# Editing a minibinder against a DUF3085 protein

The target is a DUF3085 domain-containing protein from Myxococcia, possibly just one domain of it: MIKATDIADGIVLHLDPDELEAGGGRCSASGAGRVQGSHFFVCIASDERSGNWVPLFSAPGPGRELVPNEAKSGHPRWCESATWYPSDQVWQAPHAAAIAAAIAGGDLSGAGVRNALSEAGVDLIYAAALG

The starting design is an 87-residue helical minibinder: MSEALDDFLRADERFRNAGPDERRAAQRRALAAIEKLYRAAERVRGSLSEDVVPDIRVTRLDLLVVRDDEGPDEVWAEAGERLARLR

Here is the predicted structure of the unmutated complex.
């Protein structure tokens, strides 16, 4: 089970965005732009109380770039899948909200395996979010 | 670094006090100011406490979460207060 102390830049979790909002999370996108359904999210900045997260998509689209597979570590379900990061959607959420959303989203990391993105991968997504 | 911090804090205060018609422009100015602050802090990172650059990184993203049809809230007030302590 993920604990608040596990949340740091680069952790990748499979989160339910409805649970994320229910726990006090907020999204920069509104309406149809807001992610729907459980997705991988990556933490791209964090402090002791909260993190900033970016949802990752399984399909290309406008404003989406491919996450380099060499930046991924963890379970093959994360590492070997094609995933895209957006430039137009960032979330802020208390760590407790992210934990509840991870429980609701289901564990796609496997036992004893932490899904993650390297510092270089985090920097790509961070720059895109601010770009 | 000190000048960039003061510029950001002024832009942040203007953003927090902006009415609906000015809020998007004020947000863009605050984002531009914190960009300059981030670059200044990176240049002197070794002489800053370890939490300064991470705090700036979080604050840059928090500015994006405040939508242009919402006013500032208590979460945003905390972000500005965090950086003001660096003065």
């Amino acid at each position: 089970m993920i604990k608040a102390t596990d949340i740091a830049d680069g952790i990748v979790l499979h989160l339910d965005p409805d649970e994320l909002e229910a726990g006090g999370g907020r999204c920069s996108a509104s309406g149809a732009g807001r992610v729907q359904g459980s997705h991988f999210f990556v933490c791209i900045a964090s402090d002791e109380r909260s993190g900033n997260w970016v949802p990752l998509f399984s399909a290309p689209g406008p404003g989406r770039e491919l996450v380099p597979n060499e930046a991924k570590s963890g379970h093959p379900r994360w590492c070997e899948s094609a995933t895209w990061y957006p430039s137009d959607q960032v979330w802020q959420a208390p760590h407790a909200a992210a934990i509840a959303a991870a429980i609701a989203g289901g564990d796609l990391s496997g036992a004893g395996v932490r899904n993650a993105l390297s510092e270089a991968g985090v920097d790509l997504i961070y720059a895109a979010a601010l770009g | 670094m000190s000048e960039a911090l003061d510029d950001f804090l002024r832009a942040d205060e203007r953003f927090r006090n902006a009415g609906p018609d000015e809020r998007r422009a004020a947000q863009r100015r605050a984002l531009a100011a914190i960009e300059k602050l981030y670059r200044a802090a990176e240049r002197v990172r070794g002489s800053l406490s370890e939490d300064v650059v991470p705090d700036i990184r979080v604050t840059r993203l928090d500015l994006l979460v405040v939508r242009d049809d919402e006013g500032p809230d208590e979460v945003w007030a905390e972000a500005g207060e965090r950086l003001a302590r660096l003065r």

The site on the target spans strands bearing Ile44, Ser46, Asn52, Val90 and Gln92, a helix bearing Glu119, Asp123 and Tyr126, and loops bearing Arg26, Asp47, Arg49 and Leu130. The binder meets it mainly through its third helix.

All structures and outcomes here are computed, so experiments might tell a different story. Each candidate is compared with the template, the best design so far. Edits are always to the binder, and target residues are marked as such.

## 1. What does arginine in place of Tyr38 do?

Tyr38, on the second helix, has no steady contact with the target. The candidate ranks far better and becomes the template.

Arg38 lies against target Tyr126, while binder Arg60 gains hydrogen bonds to the backbone of target Tyr126 and Ala129. A long, positive side chain probably suits this aromatic ring on an acidic helix.

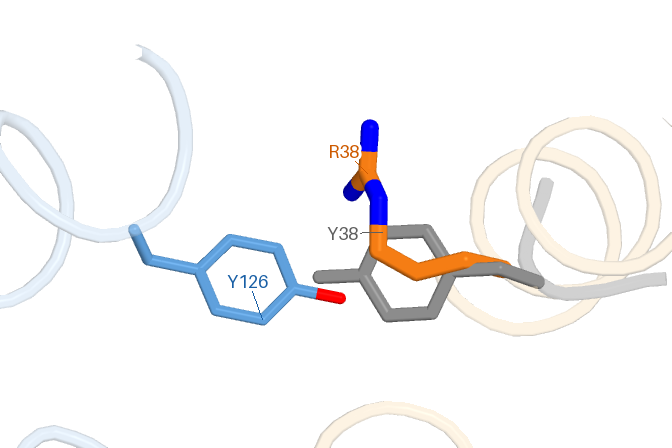
Arginine in place of Tyr38 beside target Tyr126, with the old side chain gray, the new one orange and target residues blue. These views use one predicted model apiece and draw its polar contacts as dashes; the discussion ignores those that don't recur across predictions.

## 2. What about glutamine in place of Asp73 and histidine in place of Val75?

On the fourth helix, Asp73 forms a salt bridge with target Arg26, and Val75 grazes target Arg26 and Gln92. The pair scores far below the template.

No reliable binding arrangement emerges. Losing the charge pair or adding a bulky ring could be responsible.

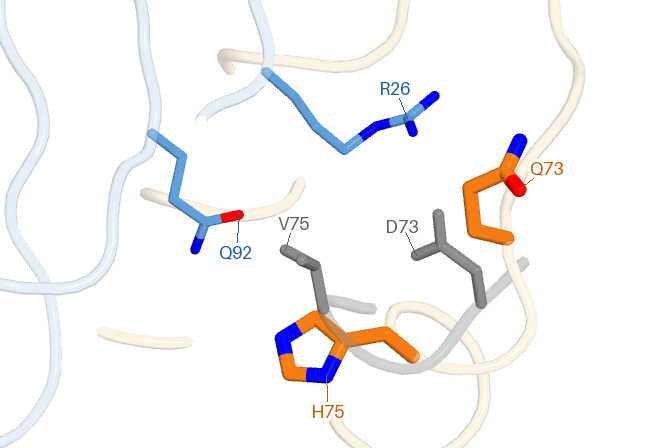
The edits at 73 and 75, with target Arg26 and Gln92.

## 3. How do phenylalanine in place of Leu64 and serine in place of Glu78 fare?

Leu64, on the third helix, rests on target Ala129, and Glu78, on the fourth, pairs with target Arg49. This candidate ranks far worse.

Its placement on the target is uncertain. The ring may crowd the interface, and serine cannot keep the salt bridge, but the two effects cannot be separated.

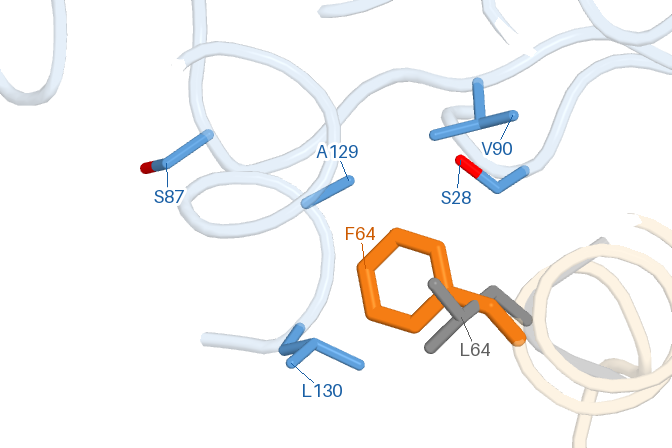
Phenylalanine in place of Leu64, with target residues including Val90, Ala129 and Leu130.

## 4. What happens with tyrosine in place of Arg57 and leucine in place of Asp73?

Arg57, on the third helix, forms a salt bridge with target Asp123 and leans on target Tyr126. Asp73 pairs with target Arg26. The result falls far below the template.

The prediction settles on no dependable pose, plausibly because both edits remove a charge that complements the target.

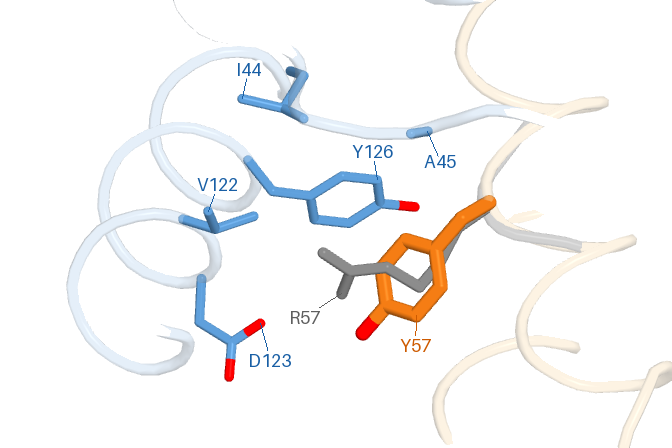
Tyrosine in place of Arg57, laid onto the template's pose, near target Ile44, Asp123 and Tyr126.

## 5. What comes of editing Val58, Val65, Arg67 and Arg82?

This candidate has leucine in place of Val58, arginine in place of Val65, histidine in place of Arg67 and asparagine in place of Arg82. Val58 touches target Ala45 and Ser46, and Val65 nestles among target Arg26, Val90, Trp91 and Gln92. Arg67 hydrogen-bonds to the backbone of target Cys27, and Arg82 pairs with target Asp47. The set ranks far worse.

How it would dock is unclear. Putting arginine close to target Arg26 is one suspect among several.

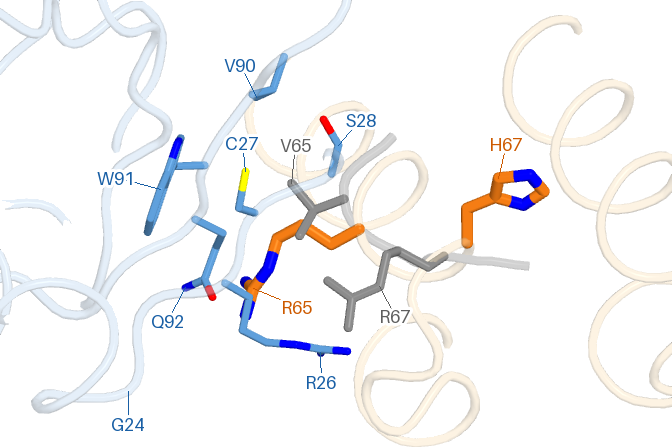
The edits at 65 and 67, laid onto the template's pose, near target Arg26, Cys27, Val90 and Gln92.

## 6. What comes of editing Glu35, Pro54, Val58 and Asp68?

Here we have aspartate in place of Glu35, arginine in place of Pro54, histidine in place of Val58 and asparagine in place of Asp68. Only Val58 has steady contacts, with target Ala45 and Ser46. The candidate scores far above the template and replaces it.

Arg54 reaches target Asp9 and hydrogen-bonds to the backbone of target Ser46. His58 sits against target Ser46 and Asp47 and hydrogen-bonds to target Ser50. Asp35 and Asn68 stay clear, while the unedited binder Arg45 gains salt bridges to target Glu119 and Asp123. Polar side chains seem to suit this polar edge, though no single edit can take the credit.

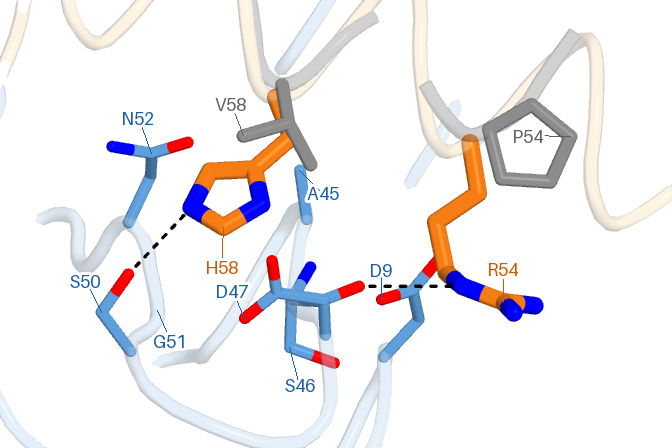
The edits at 54 and 58, with target residues including Asp9, Ser46, Asp47 and Ser50.

## 7. What does threonine in place of Leu61 do?

Leu61 sits mid-interface, against target Ile44, Asn52, Val90 and Tyr126. This lone edit ranks far worse.

No convincing pose remains. Threonine is shorter and more polar, so it probably cannot fill this largely hydrophobic patch.

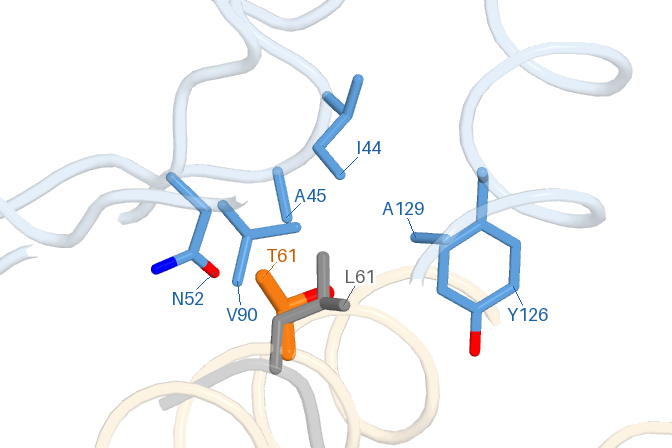
Threonine in place of Leu61, with target residues including Ile44, Asn52, Val90 and Tyr126.

## 8. What follows from editing Arg60, Leu61, Arg67 and Glu78?

The edits are phenylalanine in place of Arg60, tyrosine in place of Leu61, asparagine in place of Arg67 and asparagine in place of Glu78. Leu61 fills the central patch, both arginines skim the target around Leu130, and Glu78 pairs with target Arg49. Together they score far below the template.

Phe60 meets target Ala129 and Leu130, and Tyr61 keeps leucine's partners and adds target Ala129. Asn67 makes no lasting contact, and Asn78 only brushes target Arg49. The extra packing may not repay the lost salt bridge, or the rings may fit poorly.

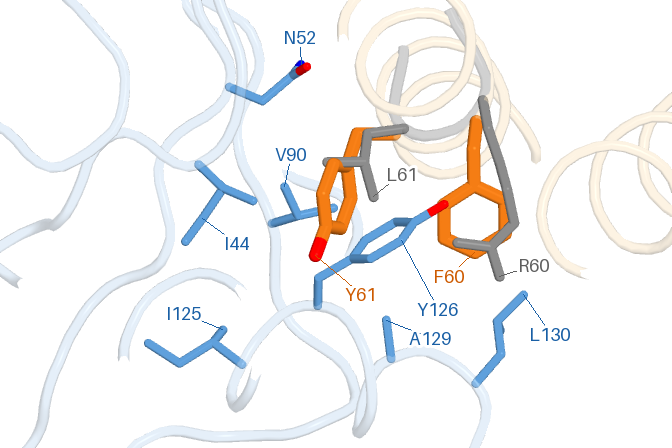
The edits at 60 and 61, with target residues including Ile44, Tyr126, Ala129 and Leu130.

## 9. How does glutamate in place of Arg57 fare?

Arg57 still engages target Asp123 and Tyr126. Reversing its charge gives a candidate that ranks far worse.

The binder adopts a different pose, in which Glu57 has no steady partner. Repulsion from target Asp123 would plausibly add to the cost of losing the salt bridge.

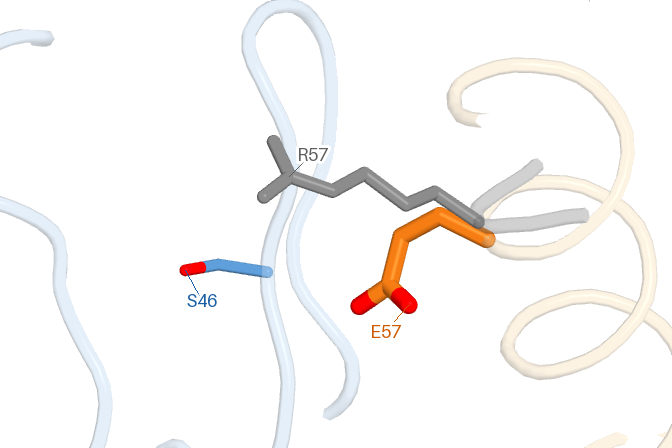
Glutamate in place of Arg57, with the old binder laid onto the new pose, beside target Ser46.

## 10. And glutamate in place of Arg60?

Arg60 only lightly touches target Tyr126 and the loop from Ala129 to Gly131. The edit lands far below the template.

Glu60 hydrogen-bonds to target Tyr126 and contacts target Leu130, but binder Arg45 loses its salt bridges and binder Arg54 leaves target Asp9. Added negative charge may unsettle the fit against this acidic surface.

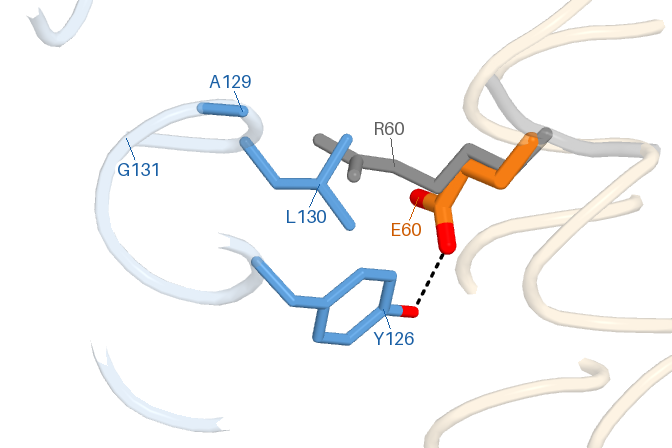
Glutamate in place of Arg60, with target Tyr126, Ala129, Leu130 and Gly131.

## 11. What about alanine in place of Glu42 and threonine in place of Val75?

Glu42, on the second helix, grazes target Tyr126, as Val75 does target Arg26 and Gln92. The pair ranks far worse.

Ala42 loses touch with the target, and Thr75 just reaches target Gln92. Binder Arg45 again loses its salt bridges, which may matter, but the small local changes do not explain the drop.

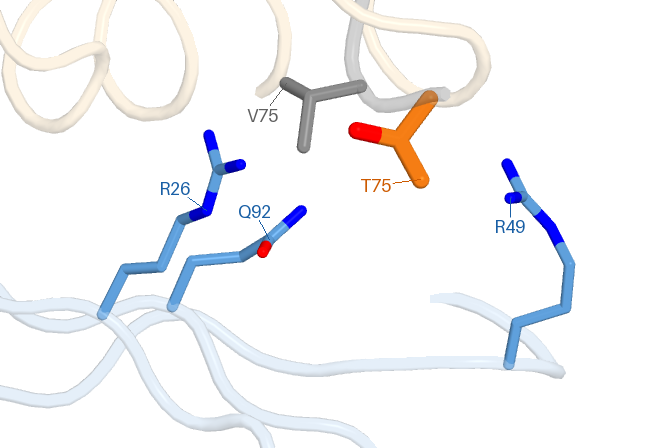
Threonine in place of Val75, with target Arg26, Arg49 and Gln92.

## 12. What does glutamate in place of Arg38 do?

Arg38 lies against target Tyr126. With glutamate there, the design scores far below the template.

Glu38 keeps that contact and even adds a hydrogen bond to it. However, binder Arg45 parts from target Glu119 and Asp123, and binder Arg67 comes close to the like-charged target Arg26. Position 38 apparently needs positive charge as well as contact.

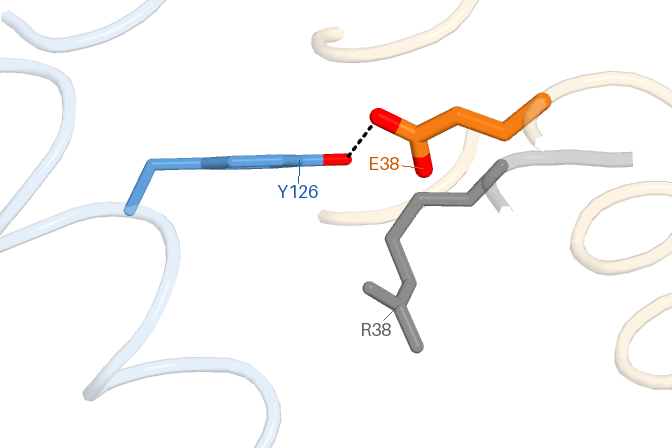
Glutamate in place of Arg38, beside target Tyr126.

## 13. How does asparagine in place of Arg57 fare?

This edit puts a short, neutral side chain where arginine meets target Asp123 and Tyr126. It ranks far worse.

The pose changes, leaving Asn57 in faint contact with target Asp47. Since a neutral residue also does poorly, arginine's charge and reach probably help hold the binder in position.

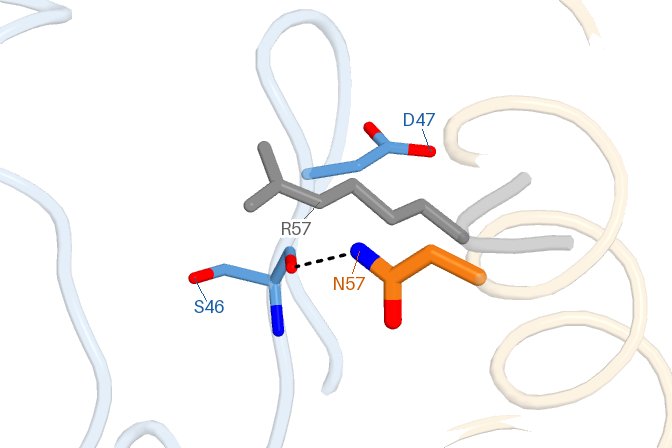
Asparagine in place of Arg57, with the old binder laid onto the new pose, near target Ser46 and Asp47.

## 14. What happens with leucine in place of Ala4 and alanine in place of Asp55?

Neither Ala4, on the first helix, nor Asp55, on the third, steadily touches the target. The candidate ranks better and is carried forward as the template.

The new residues make no steady contact either. Binder Val75 settles against target Gln92, while binder Leu61 loses target Val90. These shifts do not explain the gain, though a steadier helix or less negative charge might.

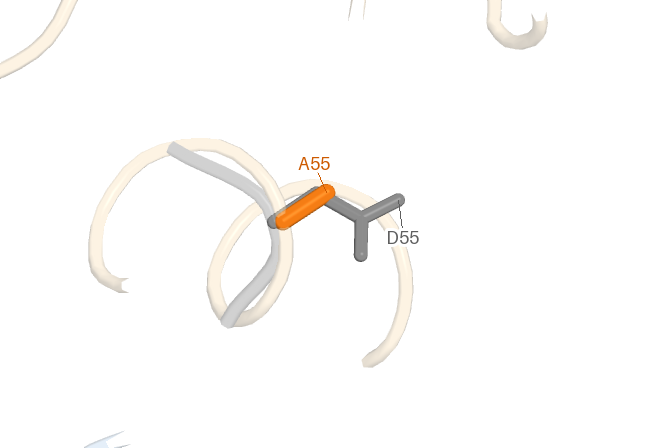
Alanine in place of Asp55, with no target residue close enough to draw.

## 15. What about isoleucine in place of Val66 and lysine in place of Trp76?

Val66, on the third helix, and Trp76, on the fourth, have no steady target partners in this template. The pair scores far below it.

Neither replacement gains one, and binder Arg60 loses a hydrogen bond to target Tyr126. The contacts offer little explanation, but removing tryptophan could disturb the binder's own packing.

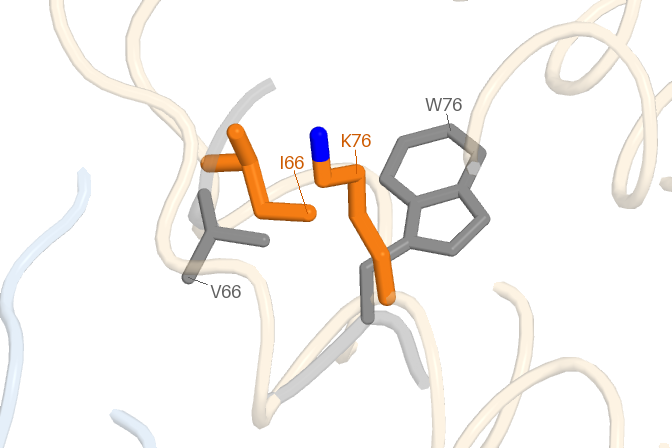
The edits at 66 and 76, with no target residue close enough to draw.

## 16. What does serine in place of Asp51 do?

Asp51, on the third helix, makes no steady target contact. The candidate ranks about level with the template, which is kept.

Ser51 also stays clear of the target, so the position seems to tolerate this edit.

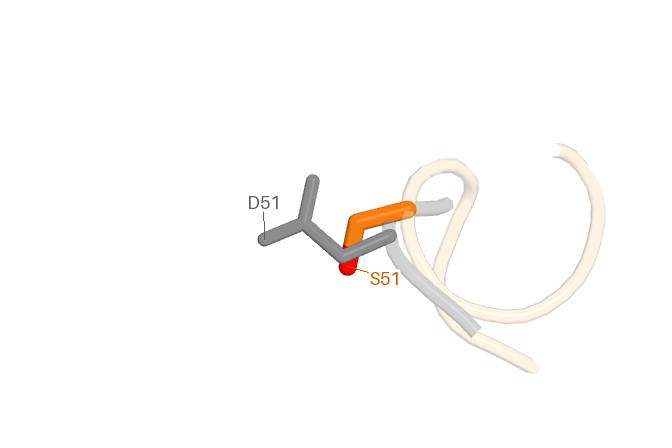
Serine in place of Asp51, with no target residue close enough to draw.

## What does this target want from a binder?

Candidate 14 is the overall best, ranking far better than the start with a confidently predicted interface. It carries Leu4, Asp35, Arg38, Arg54, Ala55, His58 and Asn68: MSELLDDFLRADERFRNAGPDERRAAQRRALAAIDKLRRAAERVRGSLSEDVVRAIRHTRLDLLVVRNDEGPDEVWAEAGERLARLR

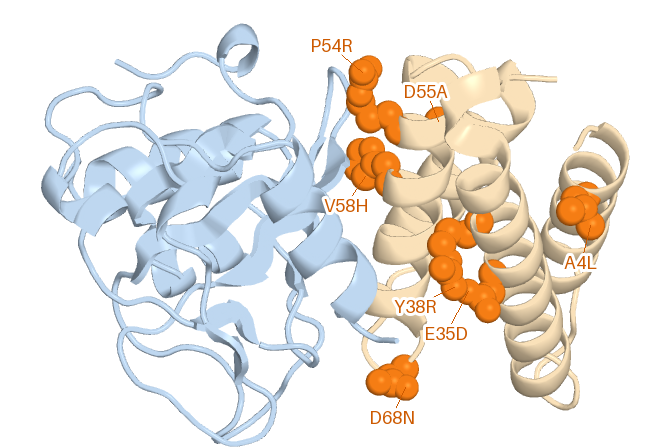
The final complex, with the target pale blue, the binder pale orange and side chains that differ from the start as orange spheres.

The predictions favor positive charge facing the target's acidic helix. Binder Arg57 pairs with target Asp123, and it joins binder Arg38 and Arg60 around target Tyr126. Single edits support all three, while binder Arg45, which bridges target Glu119 and Asp123, is never itself varied.

At the center, they favor leucine at binder position 61, against target Ile44, Asn52 and Tyr126, with binder Leu64 and Val65 packing nearby. Around the edges, the best design has polar partners: binder Arg54 for target Asp9, His58 for target Ser50, Asp62 for target Asn52, Glu78 for target Arg49 and Arg82 for target Asp47. Evidence for these comes only from grouped edits or modelled contacts.

The predictions argue against glutamate at binder positions 38, 57 or 60, against giving up Arg57, and against a small polar residue at 61. They also suggest caution with residues away from the interface, and with trading salt bridges elsewhere for one new local hydrogen bond.